# Refining an antibody Fv against an SCP-2 family sterol carrier protein

The target is an SCP-2 family sterol carrier protein from Pseudomonadota.

Target sequence: MADLHAVFSSMQQRFSSSAAGDLSAVFQYQISDGEAWNVTVDNGTCKVEQGEHSDPTVTLTMDSQTLEEVMSGETDGMQAFMTGRIQADGDIMLATRLTSIFPPG

Starting Fv, with each chain numbered sequentially: VH: EVQLVQSGAEVKKPGESLKISCKGSGYNFNDYFMGWVRQMPGKGLEWMGLIFPEVGEPEYSPSFQGQVTISADKSITTAYLQWSSLKASDTAMYYCARKVARGERYVDSWGQGTLVTVSS VL: DIVMTQTPLSSPVTLGQPASISCRSSQSVLNVGLLTELSWLQQRPGQPPRLLIYEVSNRYSGVPDRFSGSGAGTDFTLKISRVEAEDVGVYYCMQTVQAPYTFGGGTKVEIK

Predicted starting complex, target first:
């Protein structure tokens, strides 16, 4: 069981405002073995909150191990999506930008 | 109006190369997976692998890894299945199949098939 | 690999009578979002496969309501309430929860 608070805090610290540009989007993370988290990107800023957002732009569903592996760069996020470790709903094309906006660490 | 139109039947000899195609129309090609399925004569269906055209990196079933190449050209909404050196055991019907990538994930559309015959 | 086992291999039926096809998966086909990625396909003689049922029980667009799917866990069933001549063909179950995706061995439905 990954420490989701640590993972999402680290994700926020890695936020690249230059890669995000003027993007306005909400990334909902549904963690199958943990609590939900959402990440709001708006005009060069980001806000990470525990819980479900009422109107996410894209929802990503995965277990905590997959999340940790993707955030560390151990596992490629698109490969995880193709193999079924990540389920996505909504604006899937927007999710392809996540690696640039939140570089793995 | 979703259509997957495959290239025509092929008769080849062992050792020859081959590239067959599947053109998708009536939908946003970049939003769906495109997969390939083999059906050997008189046999069932076998999943070979898939590609997400927006990213362009294929995923292969283990028994087909290194045996074929899957690729796509977004500009002409076409997916490809390719052999560098055909074997007689490659004789089969090959289908392309579109897989839904969002929400409920399933294979919803199939091409008409491309018969590949490899004989000496 | 998830093994999909279909029974029977052949199902001769009298026109207008029901047919029932069983599919058993060697492990769970429940995805990370708690959706069961189990589909049923029909392949008529000389034709490509076509989708009948997705996510266990959802009938795909244009599929007659005589086709129904059910099941849970690792045991799934396709039923044809009244077999018609156009239903002749081979039926496959398919899982897409885990690569490599796998199909059942097929069940041939024919009119006797």
């Amino acid at each position: 069981m990954a420490d989701l608070h640590a993972v999402f805090s680290s994700m926020q610290q890695r936020f690249s405002s230059s890669a995000a540009g003027d993007l306005s989007a909400v990334f909902q993370y549904q963690i199958s073995d943990g609590e939900a988290w959402n990440v709001t990107v708006d005009n060069g800023t980001c806000k990470v909150e525990q819980g479900e957002h009422s109107d996410p732009t894209v929802t990503l569903t995965m277990d905590s191990q997959t999340l940790e592996e993707v955030m560390s760069g151990e596992t490629d996020g698109m490969q995880a999506f193709m193999t079924g470790r990540i389920q996505a709903d909504g604006d899937i094309m927007l999710a392809t930008r996540l690696t640039s906006i939140f570089p793995p660490g | 109006e979703v259509q997957l139109v495959q290239s025509g039947a092929e008769v080849k000899k062992p050792g020859e190369s081959l590239k067959i195609s599947c053109k998708g129309s009536g939908y946003n090609f970049n939003d769906y997976f495109m997969g390939w399925v083999r059906q050997m004569p008189g046999k069932g269906l076998e999943w070979m692998g898939l590609i997400f055209p927006e990213v362009g990196e294929p995923e292969y079933s283990p028994s087909f890894q290194g045996q074929v190449t899957i690729s796509a050209d977004k500009s002409i909404t076409t997916a490809y299945l390719q052999w560098s050196s055909l074997k007689a055991s490659d004789t089969a019907m090959y289908y392309c199949a579109r897989k839904v990538a969002r929400g409920e994930r399933y294979v919803d559309s199939w091409g008409q098939g491309t018969l590949v015959t490899v004989s000496s | 690999d998830i093994v999909m086992t279909q029974t029977p291999l052949s199902s001769p039926v009298t026109l207008g009578q029901p047919a029932s096809i069983s599919c058993r998966s060697s492990q769970s086909v429940l995805n990370v979002g708690l959706l069961t990625e189990l589909s049923w396909l029909q392949q008529r003689p000389g034709q490509p496969p076509r989708l009948l049922i997705y996510e266990v029980s959802n009938r795909y667009s244009g599929v007659p309501d005589r086709f129904s799917g059910s099941g849970a866990g690792t045991d799934f069933t396709l039923k044809i309430s009244r077999v018609e001549a156009e239903d002749v063909g081979v039926y496959y179950c398919m899982q897409t929860v885990q690569a490599p995706y796998t199909f059942g061995g097929g069940t041939k439905v024919e009119i006797k």

All structures and effects of sequence changes described here are computed predictions, not measurements.

## 1. Heavy G103F

Heavy G103F, in CDR-H3, ranks worse than the starting design, which remains the incumbent. The glycine forms a backbone-to-backbone hydrogen bond with target A88. With phenylalanine there, the backbone bonds to target Q87 instead, and heavy R105 loses its bond to the backbone of target F81. Some new packing appears against target M82 and Q87, but glycine's small size and flexibility probably let the loop fit the target strand better.

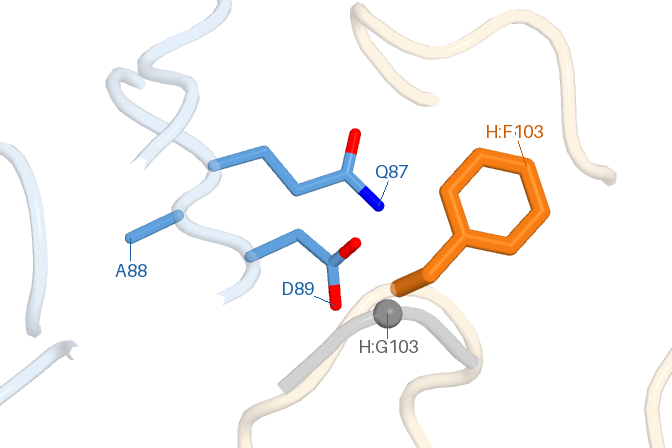
Heavy G103F, with the old residue in gray, the new side chain in orange and target Q87, A88 and D89 in blue. Here and below, any dashes link polar atoms that lie close in one sampled model; the text follows the consensus of the predictions, so the two can differ.

## 2. Light L35F

Light L35F, in CDR-L1, is predicted to be harmless but no improvement, so the incumbent stays. Leucine only grazes target Q87, whereas the larger ring rests against it. An added contact does not necessarily raise a design's rank.

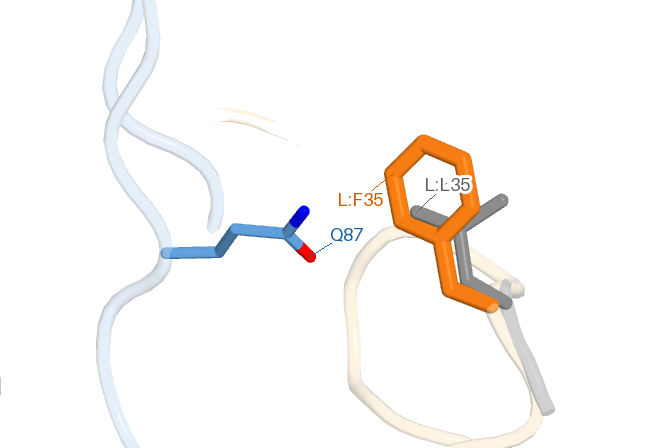
Light L35F beside target Q87.

## 3. Heavy F33S and F52W

Heavy F33S in CDR-H1 and heavy F52W in CDR-H2 together rank far worse and are dropped. In the incumbent, heavy F33 lies against target F81 and M82, and heavy F52 against target F81, I92 and M93. The mutant cannot be placed reliably on the target. Trading a ring for a small polar serine could undermine this hydrophobic patch, although the effects of the two replacements cannot be separated.

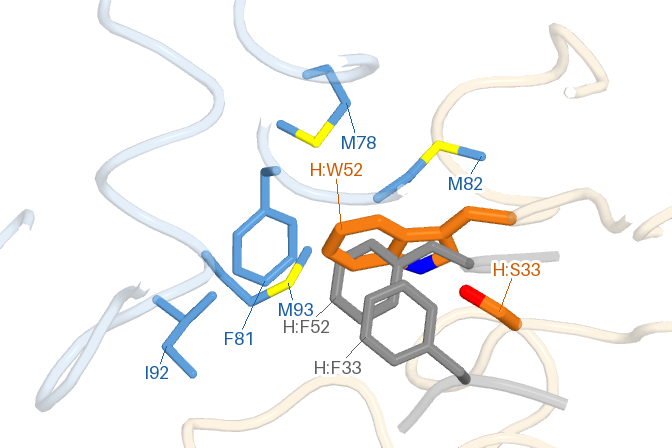
Heavy F33S and F52W with target M78, F81, M82, I92 and M93.

## 4. Light A99L

Light A99L, in CDR-L3, is computed to be favorable, and this mutant becomes the incumbent. Alanine scarcely reaches target T83, a helix residue, while leucine packs against it. Heavy F52 also gains contact with neighboring target M82. The longer nonpolar side chain plausibly fills a gap beside the helix.

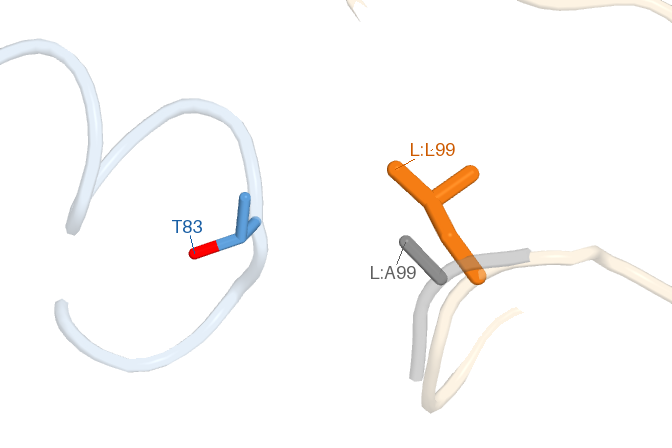
Light A99L next to target T83.

## 5. Heavy E59N and light G33L

Pairing heavy E59N in CDR-H2 with light G33L in CDR-L1 is predicted to be harmful, and neither is kept. Asparagine preserves the glutamate's hydrogen bond to target Q79 but not its packing against target M82 and T83. The leucine touches target T61 and Q87, yet the hydrogen bonds to Q87 from the light G33 backbone and from light N31 disappear. Either shorter reach in the heavy chain or crowding in the light chain could be responsible.

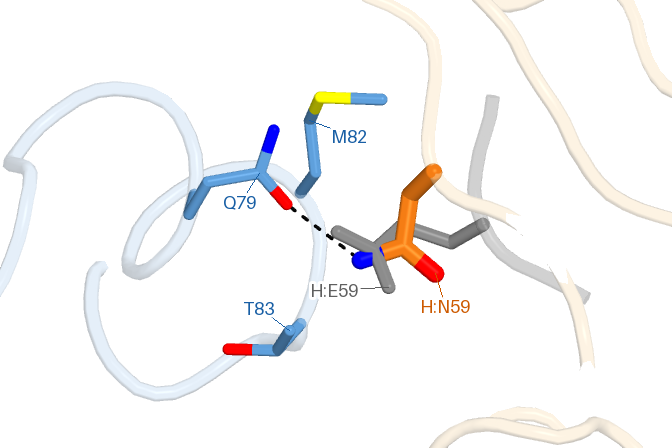
Heavy E59N with target Q79, M82 and T83.

## 6. Heavy F52V and light L99I

The mutant carrying heavy F52V and light L99I ranks far worse, leaving the incumbent in place. Heavy F52 spans target F81, M82, I92 and M93, of which valine reaches only M82. Light I99 meets target T83 as the leucine does. Loss of the broad aromatic surface is therefore the likelier cause, though it is not tested alone.

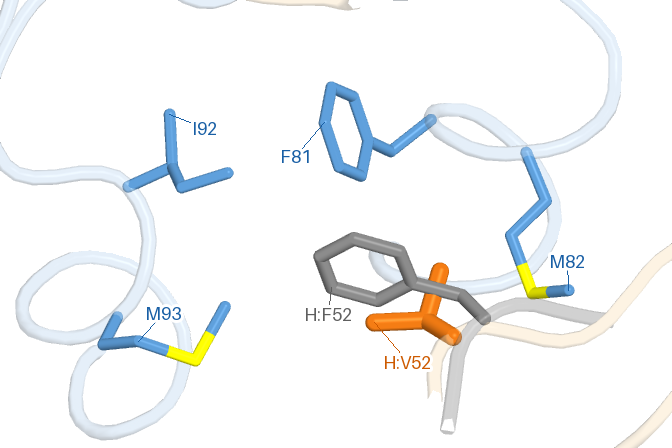
Heavy F52V with target F81, M82, I92 and M93.

## 7. Heavy F52W and light L35K

Heavy F52W with light L35K ranks better, and both pass into the new incumbent. Tryptophan keeps the phenylalanine's partners and extends to target M78 and T96. Light K35 has no stable contact with the target, where leucine had only a marginal one. Elsewhere, heavy R102 picks up target D89 and light N31 loses its bond to target Q87.

Wider coverage of the hydrophobic helices is a reasonable explanation, but the gain belongs to the pair. Since tryptophan is accommodated here, heavy F33S becomes the main suspect in mutant 3.

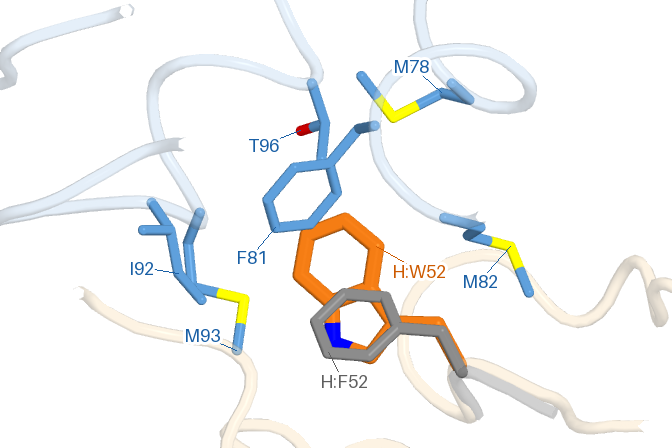
Heavy F52W among target M78, F81, M82, I92, M93 and T96.

## 8. Heavy R102Y and light L99K

Heavy R102Y in CDR-H3, combined with light L99K, is computed to be strongly unfavorable and is set aside. The arginine lies along target D89, G90 and I92 and hydrogen-bonds to the G90 backbone. The mutant docks differently, with tyrosine against target G73, T75, D76 and P104, and lysine bonded to the backbone of target G105. These new contacts probably reflect the loss of the original fit, which either replacement could cause.

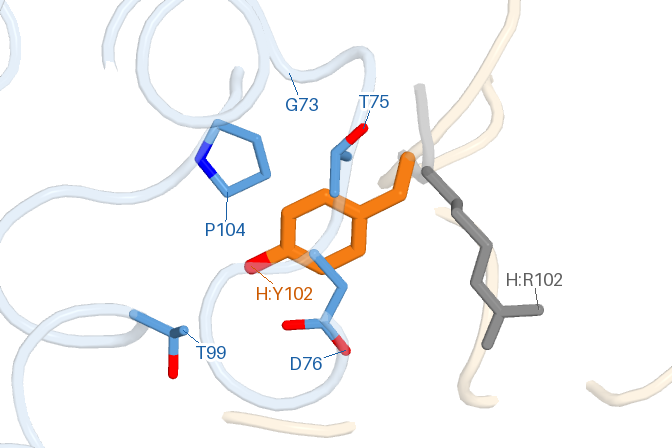
Heavy R102Y, with the old binder laid onto the new pose, near target G73, T75, D76 and P104.

## 9. Heavy E59D

Heavy E59D ranks worse, so glutamate stays. Aspartate has the same charge but is one methylene shorter, and it only brushes target Q79, M82 and T83, against which glutamate packs. Contacts gained by heavy L50 and A101 do not compensate. This single replacement suggests that the position needs reach, and that negative charge alone is insufficient.

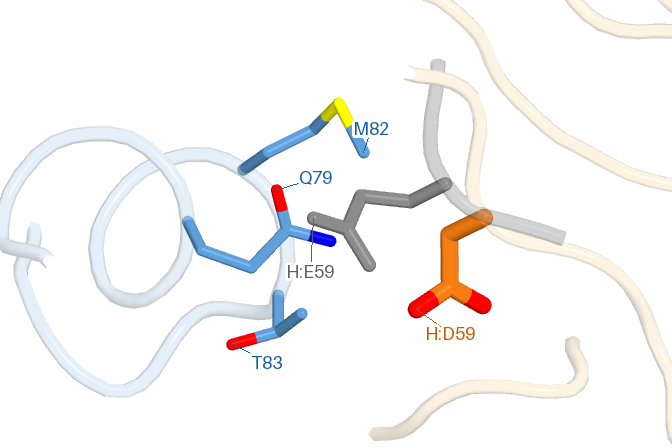
Heavy E59D beside target Q79, M82 and T83.

## 10. Heavy L50H

Heavy L50H, in CDR-H2, is predicted to be very harmful and is not carried forward. The incumbent's leucine makes only glancing contact with target M82, yet the mutant yields no dependable docking arrangement. So small a contact does not explain the result. A polar ring may disturb the antibody's own packing beneath the interface.

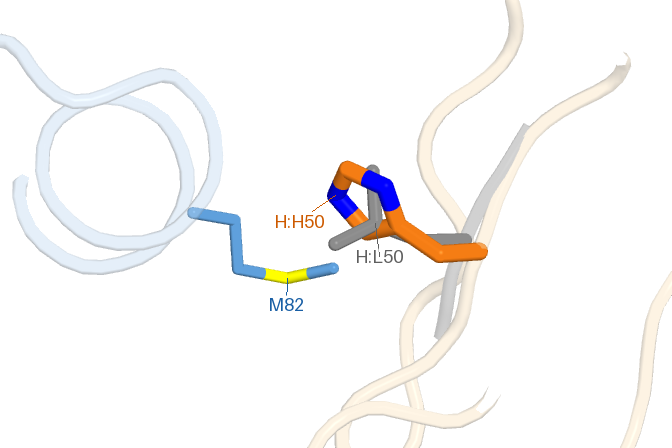
Heavy L50H, with the mutant laid onto the earlier design's pose, near target M82.

## 11. Light V32D

With light V32D in CDR-L1, the design ranks far worse and the incumbent holds. Valine sits against target T61 and M62 on a strand. Aspartate hydrogen-bonds to target S32 and, through its backbone, to target Q87, but it leaves T61 and brings a negative charge close to target D63. Heavy G103 also loses its backbone bond to target Q87. Repulsion and the cost of shielding a charge from water likely outweigh the new bonds.

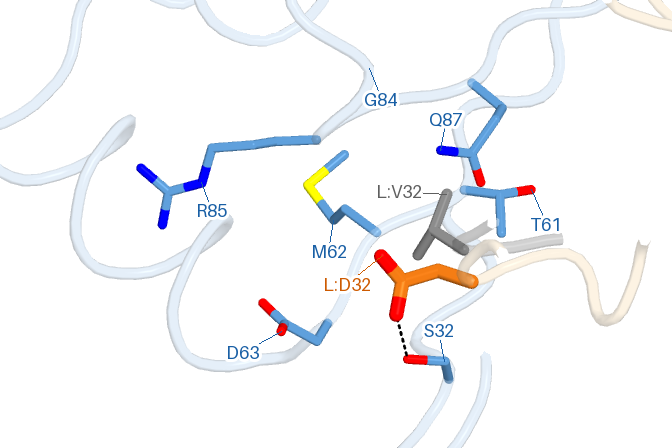
Light V32D with target S32, T61, M62, D63 and Q87.

## 12. Heavy R102H and light L99H

Together, heavy R102H and light L99H are computed to be unfavorable, and both are discarded. Heavy H102 still touches target I92 but gives up the arginine's contacts with target D89 and G90, including the hydrogen bond. Heavy R105 loses its bonds to the backbones of target F81 and I86. Light H99 makes fuller contact with target T83, so the thinner bonding around CDR-H3 seems the more likely cost.

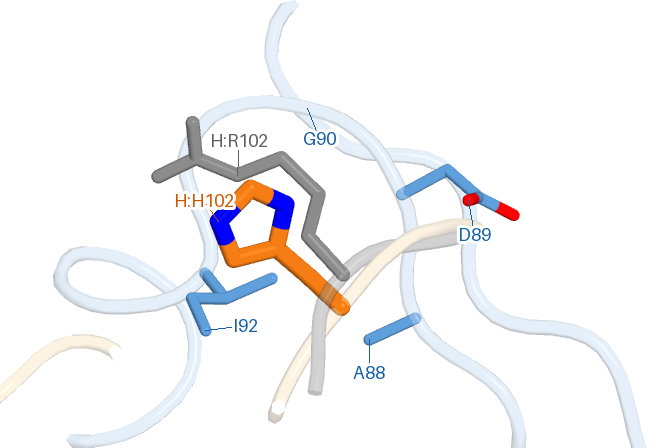
Heavy R102H alongside target A88, D89, G90 and I92.

## 13. Light V32L

Light V32L ranks worse, and valine is retained. Both side chains pack against target T61 and M62, so the visible differences lie in the neighbors: light L34 now touches target T61, and light G33 loses its backbone bond to target Q87. Even a modestly larger hydrophobic residue may push the loop out of position.

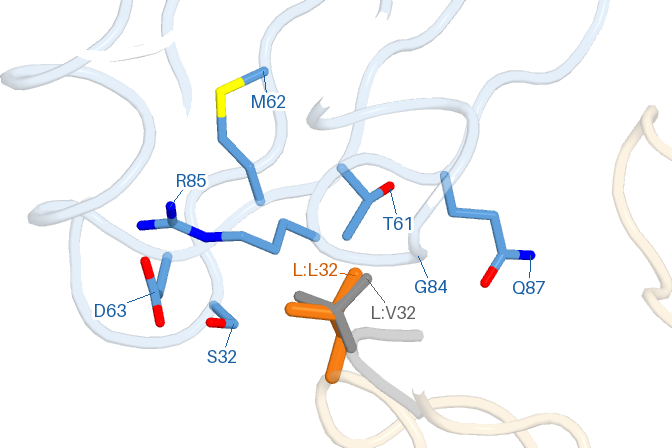
Light V32L near target T61, M62 and Q87.

## 14. Heavy G103E and light G33V

The combination of heavy G103E and light G33V is predicted to be harmful, so both glycines remain. Glutamate keeps the backbone bond with target A88 but loses the one to target Q87 and approaches the like charge of target D89. Heavy R102 no longer packs against target D89 or I92. Light V33 trades a backbone bond to target Q87 for packing against target T61 and Q87. As in mutants 1 and 5, added side chains appear to disrupt backbone bonding.

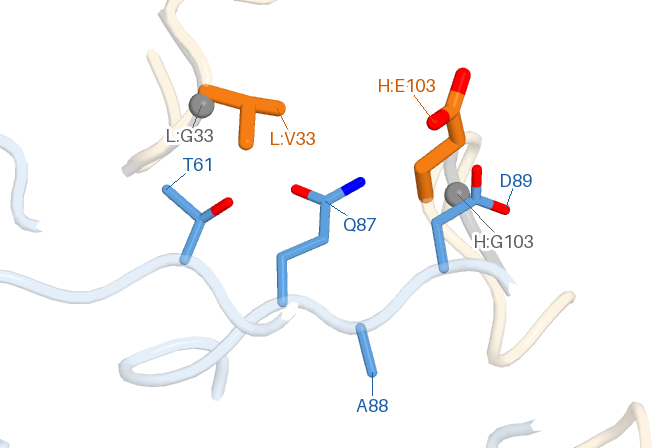
Heavy G103E and light G33V with target T61, Q87, A88 and D89.

## 15. Light V32Y

Light V32Y is computed to be highly unfavorable, and the incumbent is unchanged. Tyrosine keeps the valine's partners, adds target S32, D63, R85 and Q87, and hydrogen-bonds to the R85 backbone. Meanwhile, heavy R105 loses its bonds to the backbones of target F81 and I86, and heavy R102 parts from target D89. The bulky ring seems to gain its local contacts at the expense of CDR-H3.

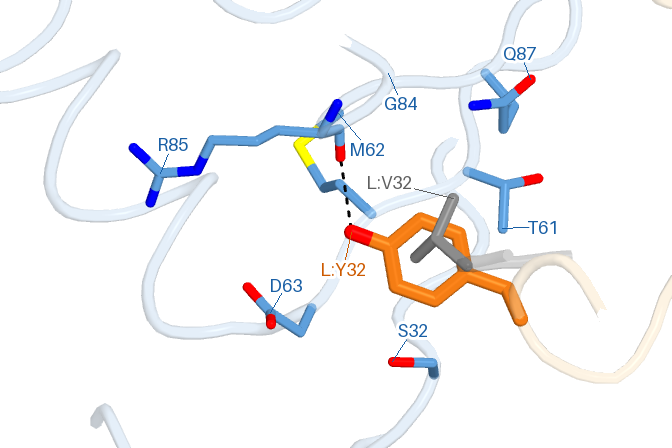
Light V32Y among target S32, T61, M62, D63, R85 and Q87.

## 16. Heavy A101I and light L34G

Heavy A101I in CDR-H3 and light L34G in CDR-L1 are jointly predicted to be helpful, making this mutant the incumbent. Alanine only skims target F81, A88 and I92, whereas isoleucine settles against F81 and I92. Light position 34 has no consistent target contact before or after. Heavy R105 and light V32 gain packing against target Q87, though R105 loses its bond to the target I86 backbone. Filling hydrophobic space may explain the gain, but a more flexible light loop could also contribute.

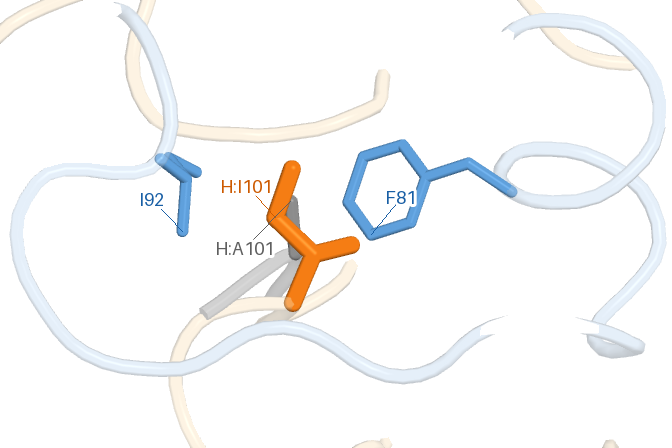
Heavy A101I beside target F81 and I92.

## 17. Heavy W52F and E54A

Heavy W52F plus heavy E54A, both in CDR-H2, ranks about level with the incumbent and does not displace it. Phenylalanine keeps target M78, F81 and M82, loses M93 and T96, and picks up I92, which heavy I101 releases. Alanine touches target M93 as glutamate does, and the heavy G103 backbone bond shifts from target A88 to D89. Either aromatic ring may serve in this setting, unless the two replacements offset each other.

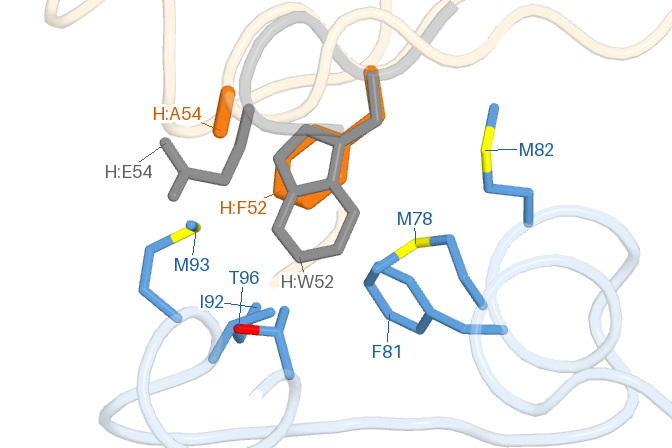
Heavy W52F and E54A with target M78, F81, M82, I92, M93 and T96.

## 18. Heavy I101A and light V32D

Heavy I101A with light V32D ranks far worse, and neither is adopted. Alanine surrenders most of the packing against target F81 and I92. Aspartate loses the valine's contacts with target T61 and M62, bonds to target S32 and Q87, and again sits near target D63. Light V32D alone carries a large penalty in mutant 11, so it could account for much of this one.

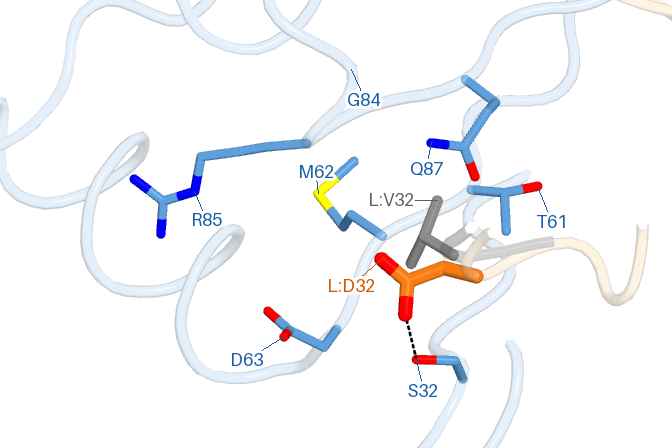
Light V32D near target S32, T61, M62, D63 and Q87.

## What the predictions favor

The best design is mutant 16, which ranks far better than the start and has a confidently predicted interface. It carries heavy F52W and A101I with light L34G, L35K and A99L.

Final Fv: VH: EVQLVQSGAEVKKPGESLKISCKGSGYNFNDYFMGWVRQMPGKGLEWMGLIWPEVGEPEYSPSFQGQVTISADKSITTAYLQWSSLKASDTAMYYCARKVIRGERYVDSWGQGTLVTVSS VL: DIVMTQTPLSSPVTLGQPASISCRSSQSVLNVGGKTELSWLQQRPGQPPRLLIYEVSNRYSGVPDRFSGSGAGTDFTLKISRVEAEDVGVYYCMQTVQLPYTFGGGTKVEIK

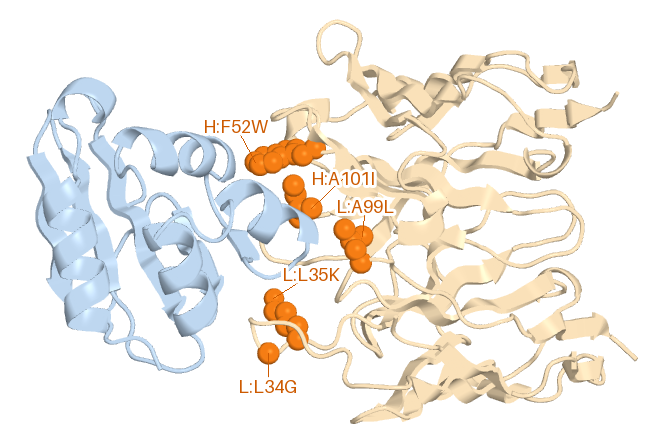
The final complex, with the target in pale blue, the antibody in pale orange and side chains that differ from the start as orange spheres.

The predictions favor broad nonpolar coverage of the helical patch formed by target M78, F81, M82, I92 and M93. That means phenylalanine at heavy 33 and tryptophan or phenylalanine at heavy 52, supported by aliphatic heavy L50 and I101. Beside the patch, reach appears to matter: glutamate outranks aspartate at heavy 59, and leucine outranks alanine at light 99, both near target T83.

Along target Q87 to G90, the preferred designs preserve hydrogen bonds involving the backbone, with glycines at heavy 103 and light 33 and arginine at heavy 102. Against target T61 and M62, compact valine at light 32 outranks every alternative tried.

The replacements to avoid are those that shrink the central aromatics to small residues, put histidine at heavy 50, place an acid near target D63 or D89, or add bulk at heavy 103, light 32 or light 33. Several of these lessons rest on paired replacements and are less certain for it. Across the series, extra contacts often fail to improve the predicted fit when neighboring backbone hydrogen bonds are lost.